# Minibinder substitutions against a gamma-glutamyl-gamma-aminobutyrate hydrolase family protein

Target, a gamma-glutamyl-gamma-aminobutyrate hydrolase family protein from Streptosporangiaceae: MRHVQRVPGAGGPHVRVRRPVDPARYGAAPHERTGHVRGFRDDAEFGLVRAALERGIPFLGVCRGLQVLNVALGGSLLQHLPDVVGHHGHAPAPGGFGRMPVRPVPGSRLAKILDVETADVAHYHHQAADRLGAGLTATAHADDGTVEAVELEDHPFALAVQWHPEADAESPLFEELVRRSRP

Starting binder: MSKSSAAAAVAQLLSLLSLFSPGESARNMASQLEKALEKEDGDEAVSEFIKEISSIYARAEEENDEMSDDQYAELMKLANEQLDILDEEEQ

Computed backbone of the complex, before any changes:
Amino acid sequence: MRHVQRVPGAGGPHVRVRRPVDPARYGAAPHERTGHVRGFRDDAEFGLVRAALERGIPFLGVCRGLQVLNVALGGSLLQHLPDVVGHHGHAPAPGGFGRMPVRPVPGSRLAKILDVETADVAHYHHQAADRLGAGLTATAHADDGTVEAVELEDHPFALAVQWHPEADAESPLFEELVRRSRP
Amino acid sequence: MSKSSAAAAVAQLLSLLSLFSPGESARNMASQLEKALEKEDGDEAVSEFIKEISSIYARAEEENDEMSDDQYAELMKLANEQLDILDEEEQ
């Protein structure tokens, strides 16, 4: 069982990924590296996400939020990314960000928001989307093929990113969410 | 809170809940959401809602660096209250 927590008593990095989505929710047996799950919280989060999407509420998922969105719509996750990509760059140290480029898909909402061909972003995740949920398309990738962003078709504004935009001083993603939330 | 304010509040809450843990990331996200609200002449009710969510996260961080089941339930209750506002018929 593997998950990342801040080391007790240390003044080190404070990035935390508490718990994975329960693999049973996408029909998988738990990988030995999958951390502690809390199924009732997963169910509540799926319900809230679905309720928001059904009402046309703007949605911006961050890190675990992409994974919740994906599974809520019927997708699946890669439970231990290092086994798939062959490196630890998406979580190089406990609580410490990895910096790697992501490449928005041209023409996507994400590409318009970021307005760059590549973005050097902060990564901290051990899991990633595998099969995408209904209506989702991949709209950014890391160089190793990892899906780093998804967008929902037929919705006014729903996207999620696998990295941590909040780790940067300012991110256009939060401004866009606020703009899209205005009447 | 109006329906448009309730929708905006849910949108902001869901983004913040994406992390599902207290700490520096949650604080940074809340700060950026507040700054964005200021830039967009954002709804004061939405800003106050984000501050309420932030205080729950801050309390969780101070106590054990984990959100308790009670604190989690408090967040879910706040979210559902806003969804209830959206479902109300206008007078």

All structures and outcomes here are computed predictions, untested by experiment.

## L33V and L83Q

Predicted binding deteriorates after L33V and L83Q, so the starting design remains the parent. Both positions keep their target partners, Phe174 and Arg55 respectively, but the binder shifts and its first helix loses contact with target Ile57, Ser181 and Pro183. Smaller or more polar replacements for leucine may support that helix less well.

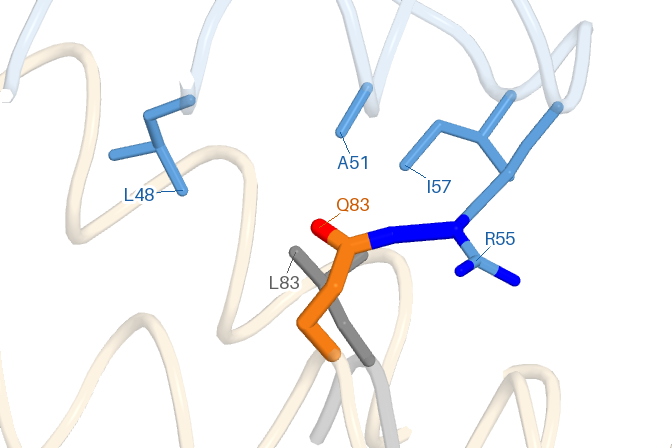
L83Q near target Leu48, Ala51, Arg55 and Ile57, with the old side chain gray, the new one orange and target residues blue. Dashes in these pictures mark polar contacts in a single prediction; only those that persist from model to model count as bonds in the text.

## Q12N, D65M and Y72R

Against the parent, Q12N, D65M and Y72R are at a large predicted disadvantage. Binder Tyr72 lies against target Arg41 and Glu45, hydrogen-bonding to the former's backbone and to the latter. Arginine loses those bonds and brings positive charge beside Arg41, a plausible cause. Neither Asn12 nor Met65 holds a target contact.

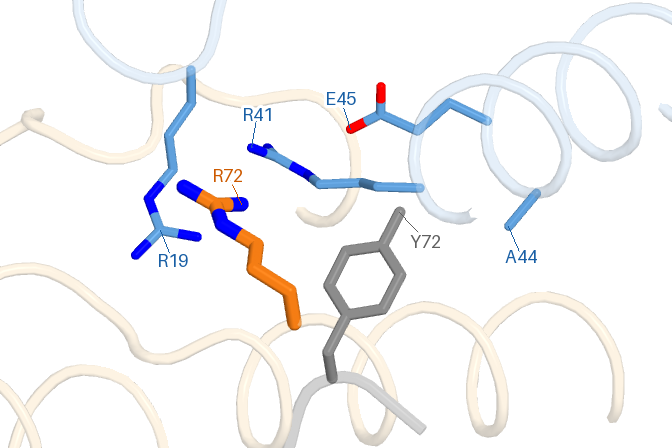
Y72R near target Arg41, Ala44 and Glu45.

## S18T, S25V and K39L

Swapping in S18T, S25V and K39L is expected to leave binding about the same, and the parent stays. Binder residue 18 trades target Gly61 and Val62 for Arg64 and Val68. Val25 cannot make serine's hydrogen bond to target Glu166, and Leu39 gives up salt bridges to target Glu170 and Glu175. These polar contacts appear dispensable, unless the new contacts compensate.

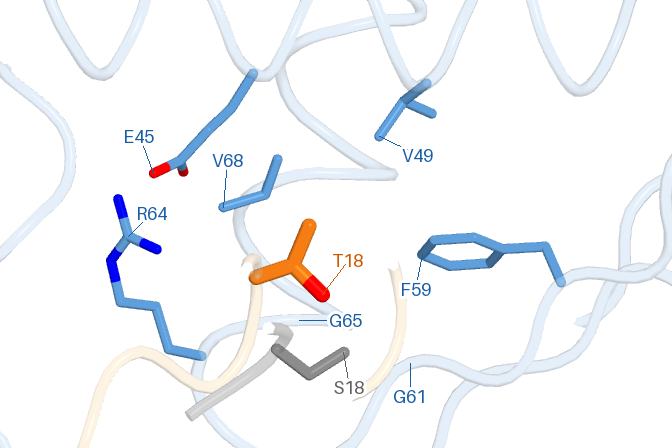
S18T near target Gly61, Arg64, Gly65 and Val68.

## A11P and L19I

Modelled binding declines with A11P and L19I, which are dropped. Pro11 extends alanine's contact with target Pro58 to Ile57, Leu177 and Ser181, while Ile19 adds target Val62. However, binder Ala8, Ser18 and Phe20 each lose a contact. Proline lacks the amide hydrogen a helix needs, so it may distort the first helix.

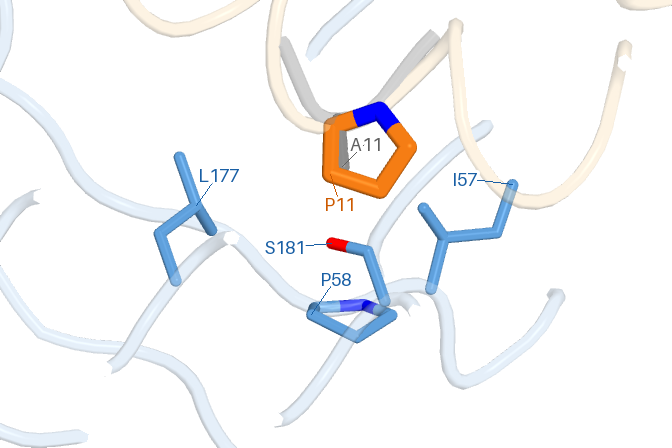
A11P among target Ile57, Pro58, Leu177 and Ser181.

## M29F, Q32I and L37T

Comparing M29F, Q32I and L37T with the parent, the prediction strongly favors the parent. Binder Gln32 hydrogen-bonds to the target backbone at Glu166, Asp168 and Ser171, which isoleucine's side chain cannot do. Thr37 only grazes leucine's partner, target Val178. Phe29 keeps methionine's partners, though its rigid ring may fit differently. Any of these could contribute.

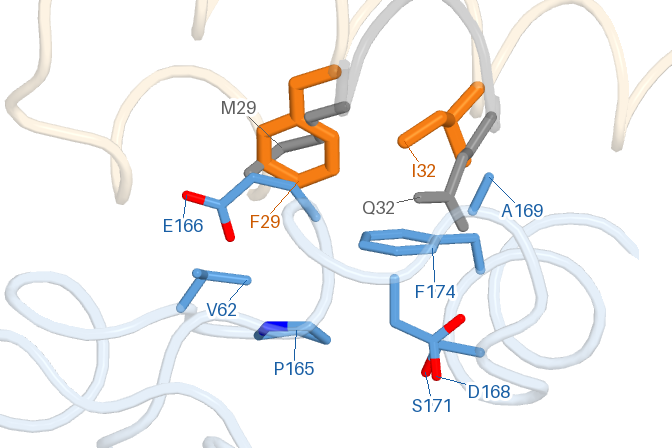
Q32I and M29F near target Val62, Glu166, Asp168, Ser171 and Phe174.

## P22I and E66D

Introducing P22I and E66D should make an equally good binder by prediction, so the parent is retained. In the binder's loops, Ile22 merely brushes target Arg16, and the shorter Asp66 loses glutamate's salt bridge to target Arg38. That bridge seems to contribute little.

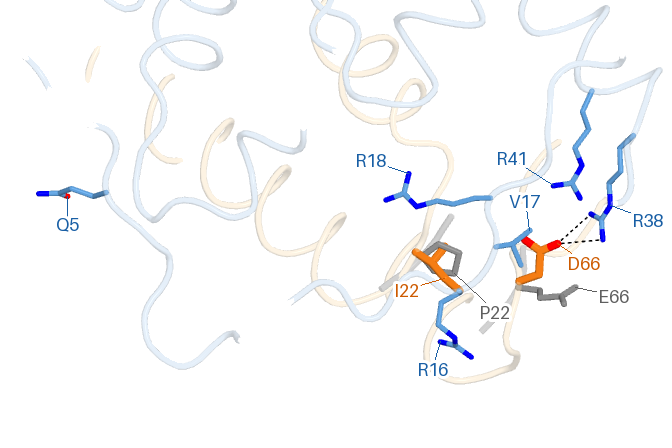
E66D and P22I near target Arg16, Arg38 and Arg41.

## Q12K, M29H and M67Y

Predicted binding falls sharply after Q12K, M29H and M67Y. Binder Met29 touches target Val62, Glu166 and Phe174; histidine loses Val62 and puts a polar ring in a largely hydrophobic spot, a likely cost. Lys12 loses glutamine's faint contacts around target Leu177, while Tyr67 preserves the backbone hydrogen bond to target Arg41. The parent stands.

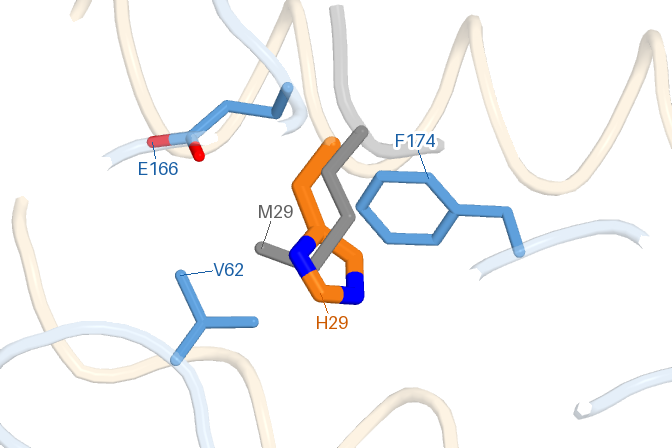
M29H near target Val62, Glu166 and Phe174.

## D65N and E66G

D65N and E66G tie with the parent in predicted binding and are not kept. Binder residue 65 has no stable target contact before or after. Gly66 removes the salt bridge to target Arg38, further evidence that this loop charge is optional.

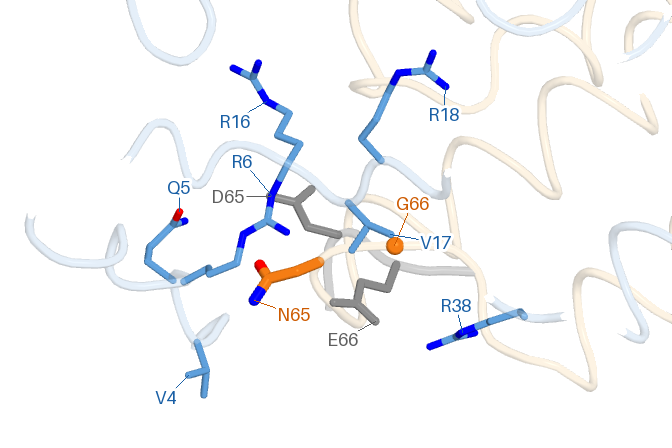
D65N and E66G near target Arg16, Arg18 and Arg38.

## A11Q, L14R and D87R

Swapping in A11Q, L14R and D87R is expected to give a much weaker binder. Binder Leu14 rests on target Leu48 and Phe59, a hydrophobic patch poorly suited to arginine, which hardly engages it. Gln11 loses target Pro58, and Arg87 replaces a salt bridge to target Arg55 with like charge. The binder shifts, again shedding contacts along its first helix, and all three substitutions are discarded.

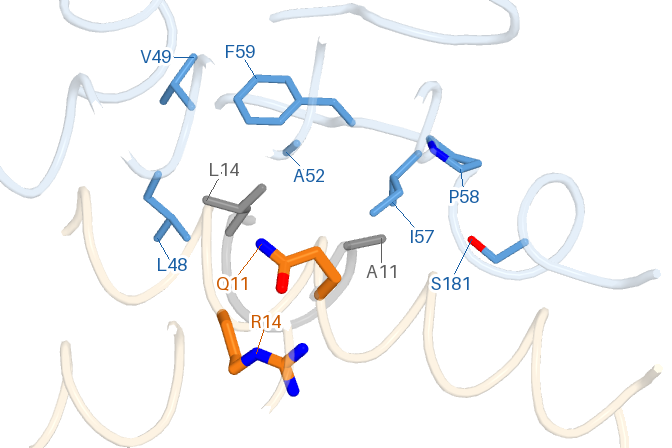
L14R and A11Q near target Leu48, Ile57, Pro58 and Phe59.

## L19I, S25G and D69F

Computed binding remains comparable after L19I, S25G and D69F, leaving the parent in place. Ile19 stays against target Glu166, while Gly25 loses its hydrogen bond there. Phe69 exchanges salt bridges to target Arg38 and Arg41 for contact with target Phe40, perhaps an even trade. L19I's tolerance here points toward proline as the earlier liability, without proving it.

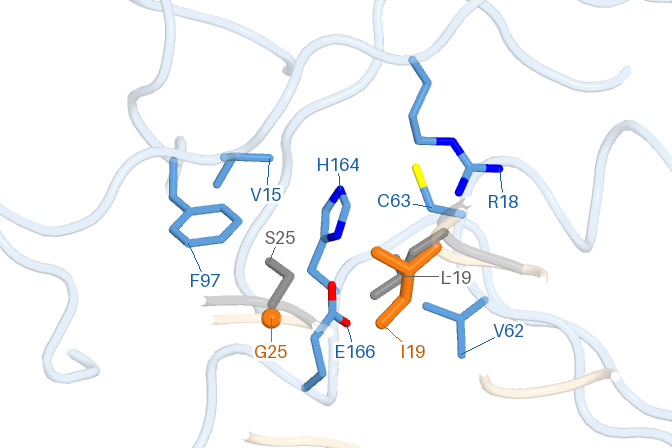
L19I and S25G near target Arg18, Val62 and Glu166.

## F20W, L33F and D87I

Between the parent and the F20W, L33F and D87I variant, neither has a predicted advantage, so the parent continues. Binder residue 20 moves from target Glu45 and Arg64 to Arg19 and Arg41. Phe33 reaches beyond target Phe174 to Leu177 and Val178, suggesting room for a larger hydrophobe. Ile87 touches target Arg55 without a salt bridge.

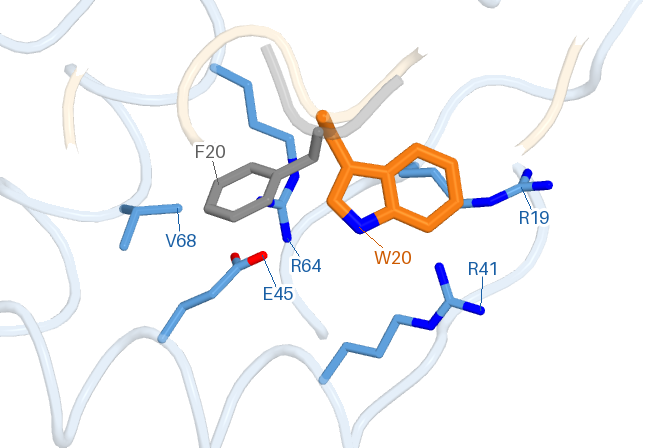
F20W near target Arg19, Arg41, Glu45 and Arg64.

## A11G, N28H and K39R

With A11G, N28H and K39R, the binder is predicted to hold the target about equally well; none is adopted. Gly11 loosens contact with target Pro58, and His28 touches target Glu166 without asparagine's hydrogen bond to its backbone. Arg39 conserves the salt bridges to target Glu170 and Glu175. Position 11 apparently tolerates a smaller residue.

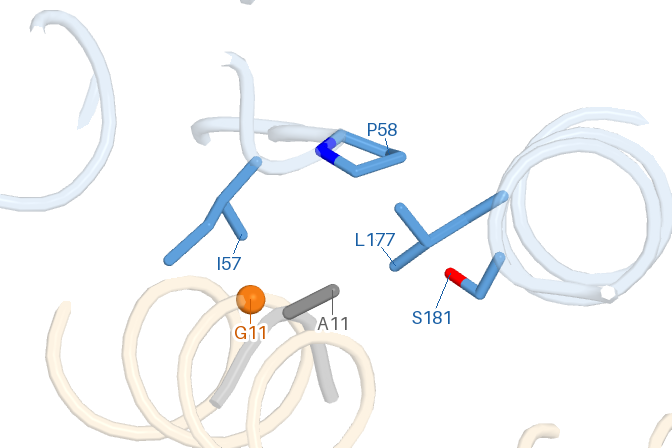
A11G near target Ile57, Pro58, Leu177 and Ser181.

## S15A and S21D

Predicted binding improves after S15A and S21D, and this variant becomes the parent. Ala15 gives up serine's hydrogen bond to the backbone of target Leu60, and Asp21 only skims target Arg18. Elsewhere, binder Phe20 gains target Arg41, and binder Glu66 pairs with target Arg19. The contacts do not clearly explain the gain; alanine's helix preference and aspartate's charge near arginines may help.

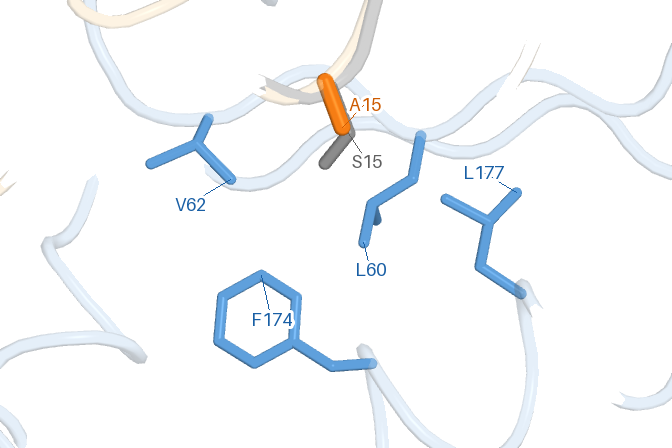
S15A near target Leu60, Val62, Phe174 and Leu177.

## M29V, D65S and L83A

Set against the new parent, M29V, D65S and L83A have a predicted disadvantage and are dropped. Shorter Val29 no longer reaches target Val62. In this parent, binder Asp65 forms a salt bridge and backbone hydrogen bond with target Arg16, and serine loses both. Ala83 leaves target Arg55, while binder Leu86 loses target Ile57. The cost may be shared among these sites.

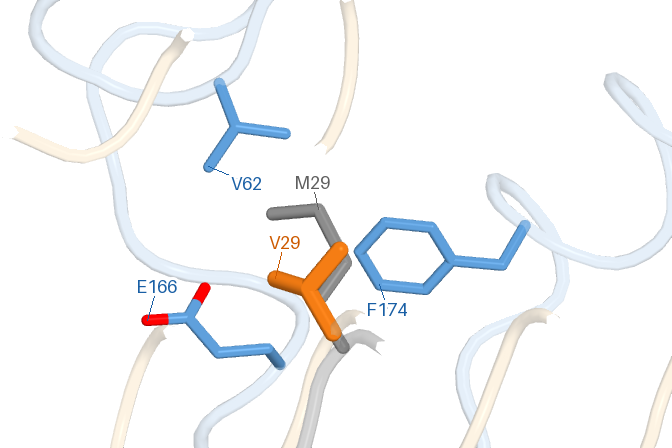
M29V near target Val62, Glu166 and Phe174.

## F20G, E40Y and Y72F

Swapping in F20G, E40Y and Y72F is expected to make a stronger binder, and all three are kept. Gly20 largely withdraws from target Arg19, Arg41 and Arg64. Tyr40 replaces salt bridges to target Arg179 and Arg182 with a hydrogen bond to Arg179 and packing against Glu175. Phe72 loses the hydrogen bond to target Arg41 but lies against Arg41, Ala44 and Glu45, suggesting the ring matters more than the hydroxyl. No substitution can be credited alone.

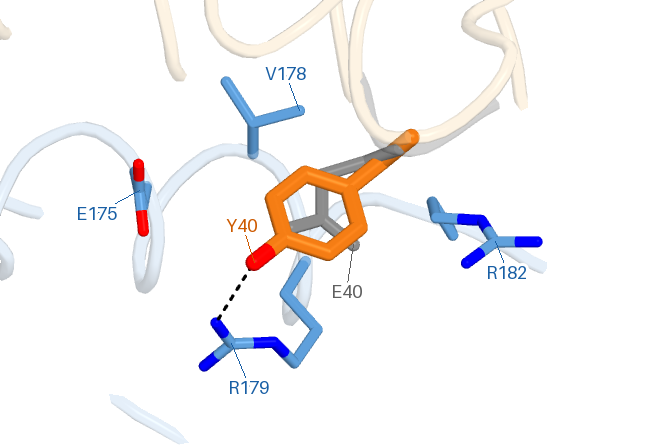
E40Y near target Glu175, Val178, Arg179 and Arg182.

## The best design

The best design carries S15A, F20G, S21D, E40Y and Y72F, and is predicted to bind better than the start, with a confidently modelled interface.

Final binder: MSKSSAAAAVAQLLALLSLGDPGESARNMASQLEKALEKYDGDEAVSEFIKEISSIYARAEEENDEMSDDQFAELMKLANEQLDILDEEEQ

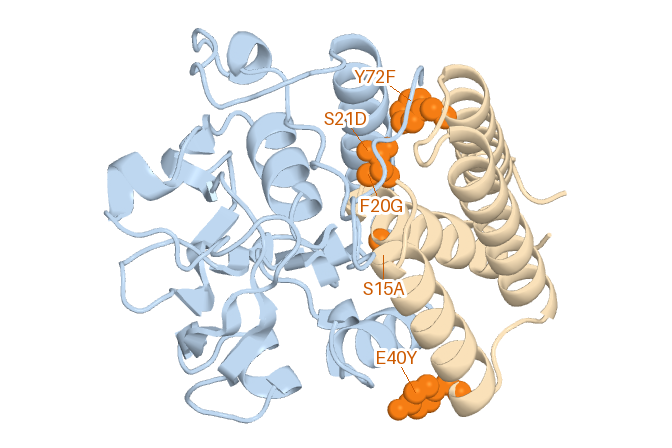
The final complex, with the target pale blue, the binder pale orange and side chains differing from the start as orange spheres.

## What the target wants

Because every variant combines substitutions, these preferences are inferences. The predictions favor hydrophobic binder residues against two target surfaces: Leu14, Met76 and Ala79 around target Leu48 and Phe59, and Met29, Leu33 and Leu37 along target Val62, Phe174 and Val178. Every variant replacing Met29 or Leu83, which meets target Arg55, fares worse.

They also favor binder Gln32 for hydrogen bonds to the target backbone, an aromatic ring at 72 beside target Arg41 and Glu45, and small residues at 11 and 15. The best design adds Gly20, Asp21 and Tyr40. Salt bridges from binder positions 39, 66, 69 and 87 appear replaceable.

The predictions argue against proline at binder position 11, charge at the hydrophobic position 14, and arginine at 72 or 87, where it faces the target's own arginines.